Designing a minibinder against chemotaxis protein CheW

This site on CheW from Eubacteriales poses a mixed chemical problem. Its strands expose hydrophobic side chains and polar backbone groups among charged residues, so a binder must cover greasy surface without stranding groups that would otherwise be satisfied by water.

Target sequence: MEANEEIIENKIDDLYMVFIINNQKYALSSKYIIEIIEMLPITKVPFLPNYMKGIINLRSTIIPVMDARMRFDMEPIAYNERTCIIIIENDSNKIGLIVDAVNEVINISPTQSMNMNSNNDESKENFIKGVSEINDEVQLILDCDSLMKIVEDIKNEINE

The starting binder has 63 residues and meets the site with two helices and the loop between them: SAARERRRGVFRIVVRLLRQGEVPPSVDIKKMFDIANSGEGWEELLAAAERSPEALAAFLRSR

Structure prediction before any mutation:
Amino acid sequence: MEANEEIIENKIDDLYMVFIINNQKYALSSKYIIEIIEMLPITKVPFLPNYMKGIINLRSTIIPVMDARMRFDMEPIAYNERTCIIIIENDSNKIGLIVDAVNEVINISPTQSMNMNSNNDESKENFIKGVSEINDEVQLILDCDSLMKIVEDIKNEINE
Amino acid sequence: SAARERRRGVFRIVVRLLRQGEVPPSVDIKKMFDIANSGEGWEELLAAAERSPEALAAFLRSR
């Protein structure tokens, strides 16, 4: 039974995008990634938290965008040519995540990561579900579903 | 601009790597953008990416 669970080859579900926020490496599973694009004009939406920069129009689809630095309570920076938007989607939501840079595509097997359990809703660790170390480099593994649920909660508050 | 179009090319290559159905080698995306912005080595980068993810990774390591 357990021998049949060994993975001879890395699976596509173990493929991650490594990105940078404030010189810190983060990773998110490629299964959430729809597209990676340059910065687009952002239309501000009133009454949103500062980290929700507004919406973008991507080929006639309206997508809310979140500034990752601001969501993690980091010092904001001016956007530049390395700044990009990672379009991520799960069953319920689609958002653009603004990051400092995309850095690398890597494989992170389940045995190369440790789960993290955060009880602090005010830290970036609420959106971090694990940690990996690959070639002596550490990446914080993003909990995309938790991140996207916050956007849904904001939409519900606005519509009520 | 030519650099902007090359940067769009980087995004397309990266999304293709993420979706190809086989696990690629590690690929240095930051260096791909450096090449796209400068233009030096861009055609070689495209040729390597067209050959295979392994060729692309090797090209980037050689830079």

All structures and outcomes here are computed predictions, and none comes from a laboratory measurement. Mutations are always in the binder, and each mutant is made from and compared with the current lead, initially the starting design.

Problem: What is the effect of aspartate in place of Asn37, in helix 2?

Solution: Predicted binding is much stronger. Asparagine only grazes the target's Glu81 and Arg82, whereas aspartate forms a salt bridge with Arg82, which probably outweighs repulsion from Glu81. The binder's Arg7 and Val15 also gain contacts with target Glu81 and Ile36, respectively. This mutant becomes the current lead.

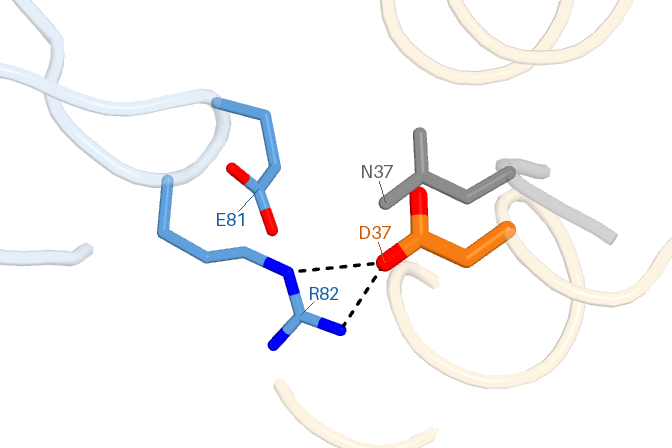
Aspartate (orange) in place of Asn37 (gray), with target Glu81 and Arg82 (blue). In every panel, a dashed line is a polar contact in that particular model; the text counts only contacts that most of the models share.

Problem: What does glutamate in place of Lys30, in helix 2, do?

Solution: Predicted binding is essentially unchanged. Glutamate pairs with target Arg82, but backbone hydrogen bonds from position 30 to target Asn103 and from binder Val27 to target Val105 disappear. Gains and losses may cancel, and Lys30 stays.

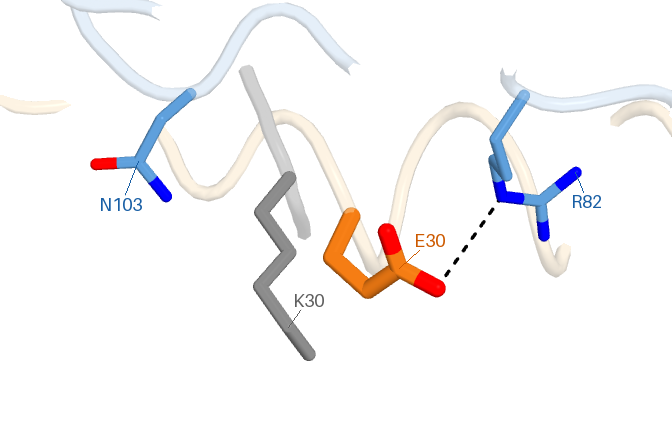
Glutamate in place of Lys30, with target Arg82 and Asn103.

Problem: How does a loop with tryptophan in place of Val23 and methionine in place of Ser26 fare?

Solution: The pair is predicted to impair binding severely and is dropped. In the current lead, Val23 rests against target Lys11 and Ser26 skims the strand around target Ile106. The mutant cannot be placed reliably. Added bulk may be responsible, but neither mutation can be singled out.

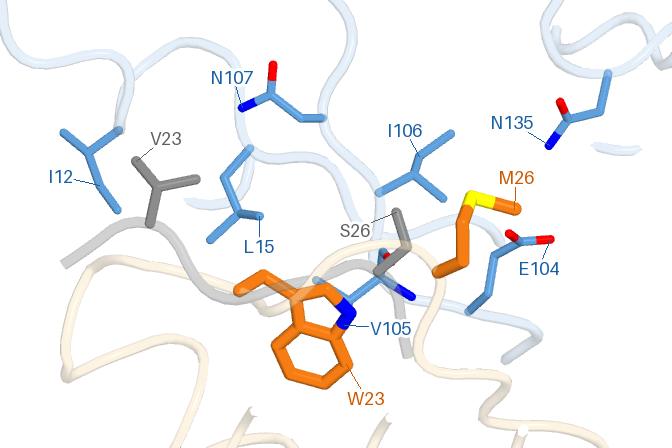
Tryptophan in place of Val23 and methionine in place of Ser26, overlaid on the parent design's pose, with target Leu15, Ile106 and Asn107.

Problem: What follows from arginine in place of Phe11, in helix 1?

Solution: It is predicted to improve binding and joins the current lead. Arginine keeps the ring's contacts with target Ile36, Ile37, Glu38 and Cys84, while binder Leu18 gains one with target Met17. Arginine's hydrocarbon stem plausibly supplies the packing while its positive tip suits the acidic surroundings.

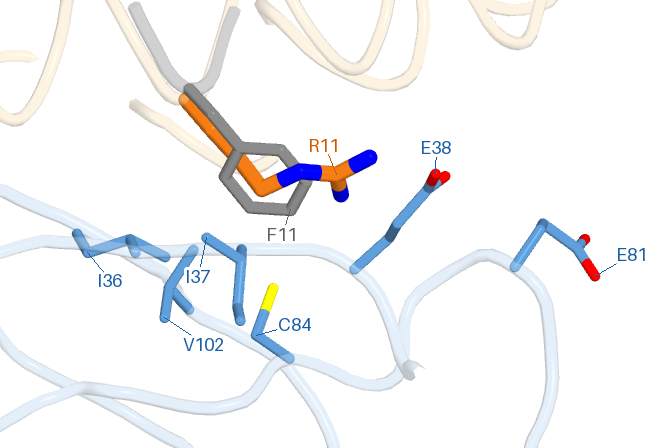
Arginine in place of Phe11, with target Ile36, Ile37, Glu38 and Cys84.

Problem: What if helix 2 carries tryptophan in place of Ile29 and glutamine in place of Phe33?

Solution: Predicted binding is far weaker, so neither is kept. Ile29 lies against target Met17 and the strand from Val102 to Val105, and Phe33 against target Arg82 and Val102. No dependable arrangement emerges for the mutant, leaving crowding at 29 and lost hydrophobic surface at 33 as possible causes.

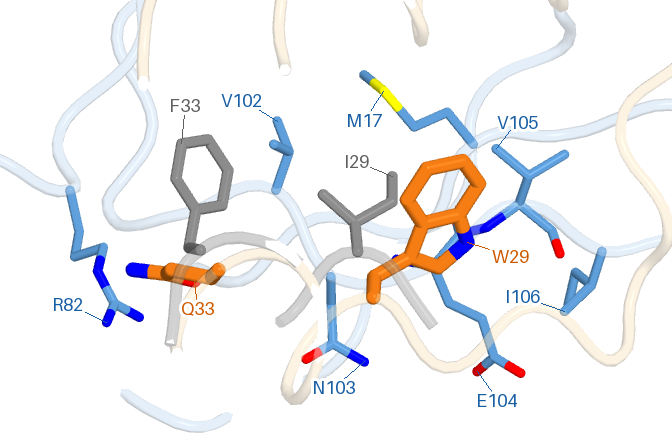
Tryptophan in place of Ile29 and glutamine in place of Phe33, overlaid on the parent design's pose, with target Met17, Arg82 and Val102.

Problem: What comes of arginine in place of Leu17, in helix 1, with methionine in place of Phe33?

Solution: Together they are predicted to impair binding greatly, and both are discarded. Position 17 only brushes target Leu15 either way. Methionine keeps contact with target Arg82 but loses Val102, and the binder shifts, its Leu18 leaving target Leu15 and Met17. Either mutation could drive the shift.

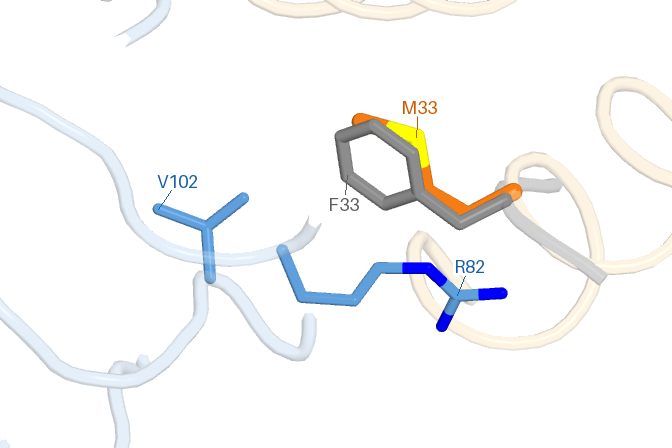
Methionine in place of Phe33, with target Arg82 and Val102.

Problem: How does asparagine in place of Val27, in the loop, compare?

Solution: Predicted binding weakens sharply, and valine stays. Its backbone hydrogen bond to target Val105 is lost, and asparagine finds no lasting partner. The binder's Ile29 and Lys30 also lose their backbone bonds to target Asn103. Valine's branched side chain may favor the extended shape that aligns this segment with the target's strand.

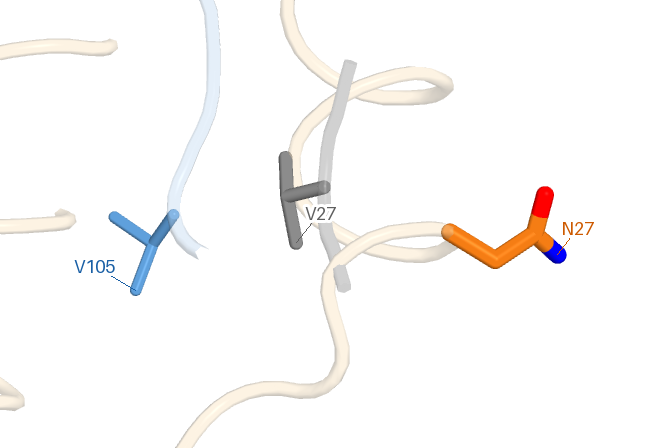
Asparagine in place of Val27, with target Val105.

Problem: What happens with tryptophan in place of Phe33?

Solution: Predicted binding is much weaker, so phenylalanine remains. Tryptophan still meets target Arg82 and Val102, reaches Cys84 and hydrogen-bonds to the Val102 backbone, although binder Ile29 loses touch with target Val105. These contacts do not explain so large a setback.

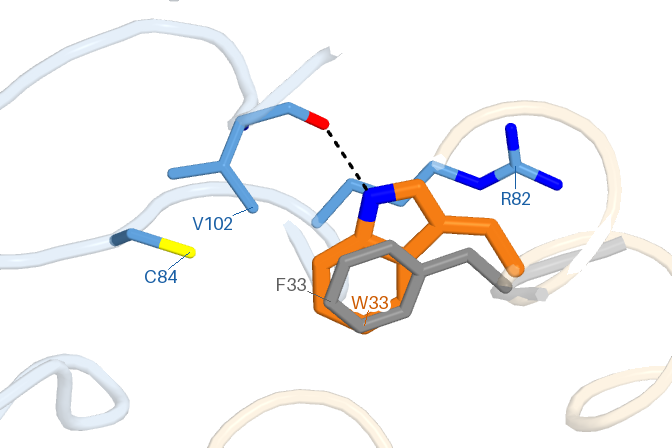
Tryptophan in place of Phe33, with target Arg82, Cys84 and Val102.

Problem: What results from tryptophan in place of Arg19, in helix 1, and tyrosine in place of Val27?

Solution: This combination is predicted to impair binding heavily and is set aside. In the current lead, Arg19 hydrogen-bonds to the backbone of target Ile33, and Val27 to that of target Val105. The mutant's placement is too uncertain to show which ring, if either, is accommodated.

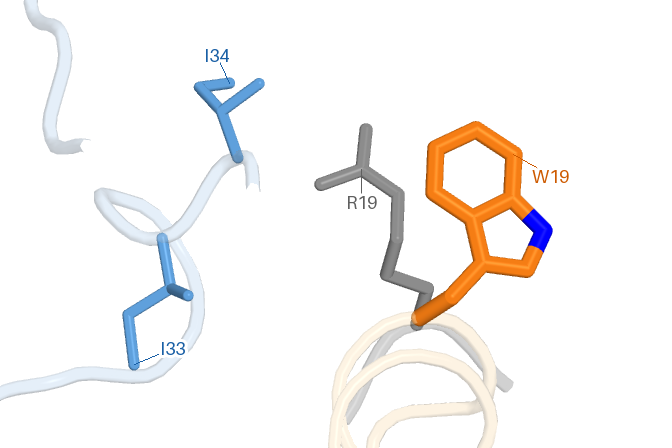
Tryptophan in place of Arg19, overlaid on the parent design's pose, with target Ile33 and Ile34.

Problem: What does tryptophan in place of Leu18, in helix 1, do?

Solution: Predicted binding becomes far weaker, and leucine is retained. Leu18 nestles among target Leu15, Met17, Ser30, Ile33 and Val105. The mutant has no trustworthy docked position, which suggests that the double ring is too large for this pocket.

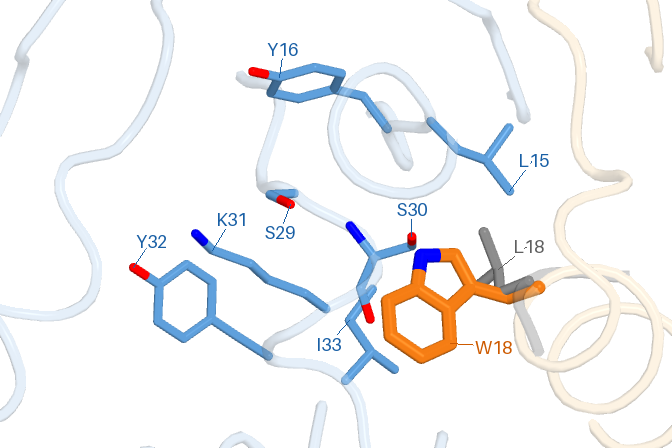
Tryptophan in place of Leu18, overlaid on the parent design's pose, with target Leu15, Ser30 and Ile33.

Problem: How does phenylalanine in place of Ile29 fare?

Solution: It is predicted to impair binding greatly and is not kept. The ring preserves isoleucine's contacts, but binder Leu18 parts from target Leu15 and Ser30, and binder Val27 loses its bond to target Val105. The larger side chain may fit only by disturbing the rest of the interface.

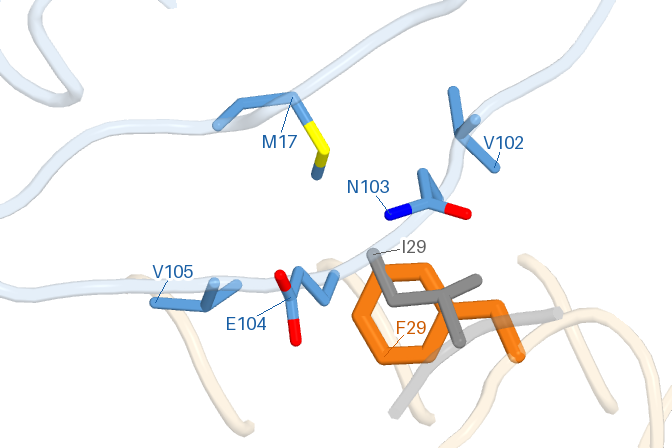
Phenylalanine in place of Ile29, with target Met17 and Val102 through Val105.

Problem: What if helix 1 has glutamate in place of Arg8 and tyrosine in place of Leu18?

Solution: Much weaker binding is predicted, and the current lead stands. A salt bridge to target Glu38 gives way to neighboring negative charges. Tyrosine keeps leucine's partners and hydrogen-bonds to the backbone of target Met17, but the binder moves and its Pro24 leaves target Leu15. Repulsion, crowding or both could be responsible.

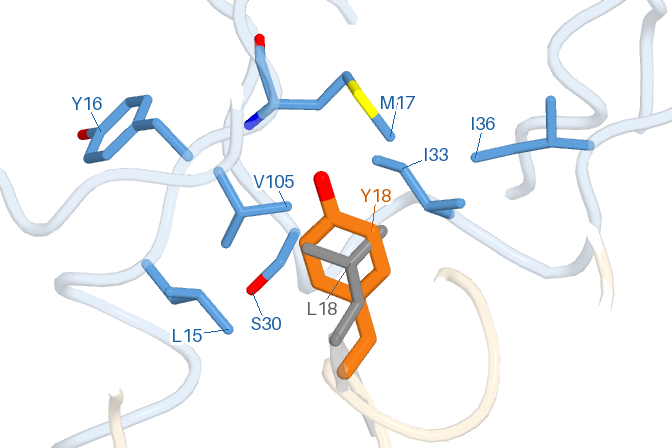
Tyrosine in place of Leu18, with target Leu15, Met17, Ser30, Ile33 and Val105.

Problem: What is the effect of isoleucine in place of Leu18 with glutamine in place of Val23?

Solution: Predicted binding stays about level, and neither is adopted. Isoleucine meets the same pocket residues as leucine, and glutamine, like valine, lies against target Lys11 and Asn107. The pocket seems to accept an aliphatic side chain of equal size. Binder Phe33 loses contact with target Val102, perhaps offset by new contacts elsewhere.

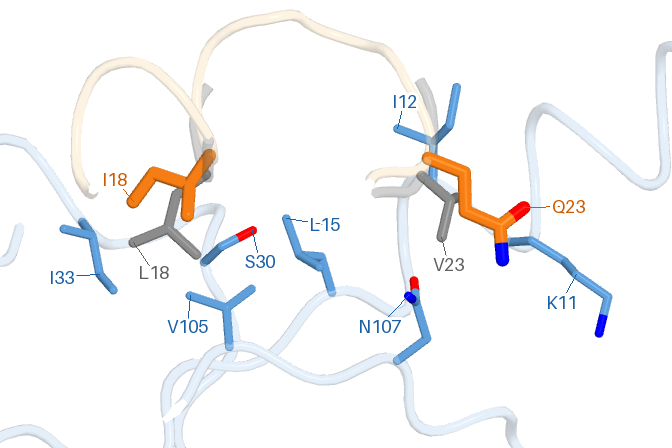
Isoleucine in place of Leu18 and glutamine in place of Val23, with target Lys11, Leu15, Ile33 and Asn107.

Problem: What follows from arginine in place of Ser26 and isoleucine in place of Val27?

Solution: Predicted binding is stronger, and both enter the current lead. Where serine hardly reaches the target, arginine lies along its Glu104 and Ile106 and forms salt bridges with Glu104 and Glu137. Isoleucine keeps the backbone bond to target Val105 and adds packing against it. Both charge pairing and hydrophobic contact may contribute.

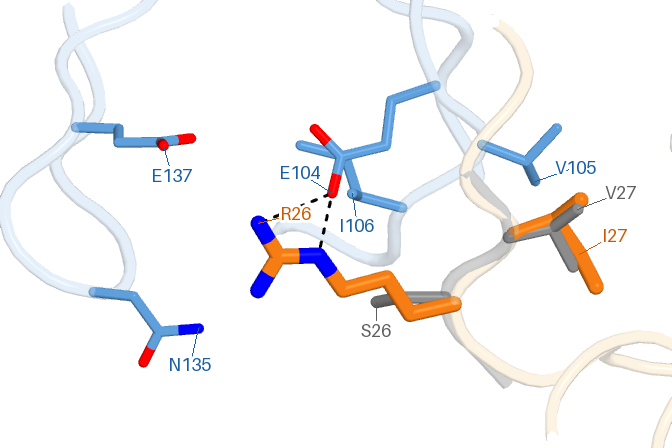
Arginine in place of Ser26 and isoleucine in place of Val27, with target Glu104, Val105, Ile106 and Glu137.

Problem: How does histidine in place of Arg26 compare?

Solution: Little change in binding is predicted, so arginine stays. Histidine gives up the salt bridges but hydrogen-bonds to target Glu104 and still rests against it and Ile106. A polar side chain covering this surface may serve as well as a charged one.

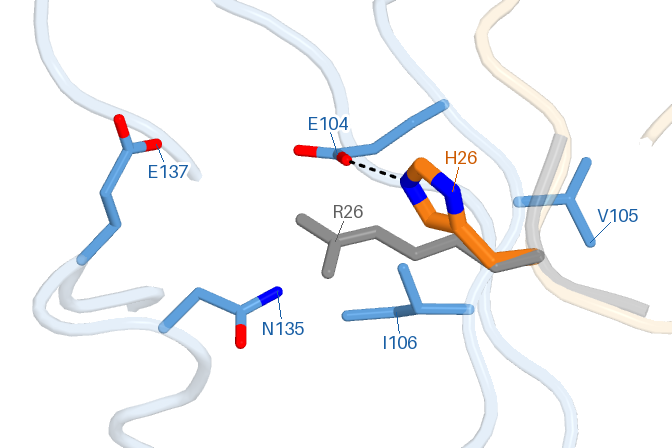
Histidine in place of Arg26, with target Glu104, Ile106 and Glu137.

Problem: What happens with phenylalanine in place of Arg8?

Solution: Predicted binding is about the same, and Arg8 is kept. The salt bridge to target Glu38 vanishes, the ring makes no persistent contact, and binder Arg11 loses its contact with target Cys84 and a hydrogen bond to the Glu81 backbone. These interactions appear dispensable here.

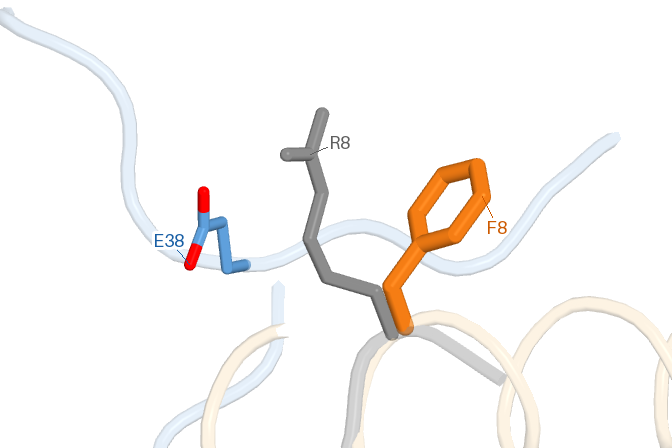
Phenylalanine in place of Arg8, with target Glu38.

The best design overall carries Arg11, Arg26, Ile27 and Asp37, and its predicted binding is much stronger than that of the starting design: SAARERRRGVRRIVVRLLRQGEVPPRIDIKKMFDIADSGEGWEELLAAAERSPEALAAFLRSR

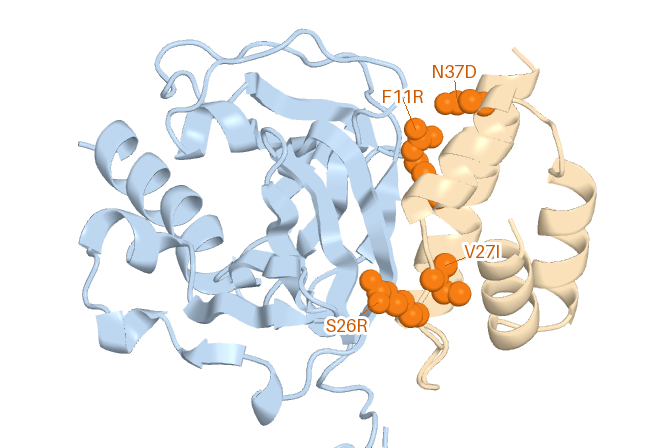
The whole final complex, with the target pale blue, the binder pale orange and side chains that differ from the start as orange spheres.

The predictions favor a core of medium-sized aliphatic side chains: leucine or perhaps isoleucine at binder position 18, in the pocket around target Met17 and Ile33, and isoleucine at 29, against the target strand from Val102 to Val105. Valine or isoleucine at 27 appears to support backbone pairing with that strand, and phenylalanine fares best of the residues tried at 33.

Around this core, they favor side chains that complement the target's charges: aspartate at 37 beside target Arg82, arginine at 11 near target Glu38, and arginine or histidine at 26, both tested alongside Ile27, against target Glu104. Positions 8 and 30 show some latitude. They disfavor tryptophan at 18 or 33, phenylalanine at 29 and asparagine at 27, and more generally warn against enlarging the core side chains at 18, 29 and 33, even when that adds a hydrogen bond.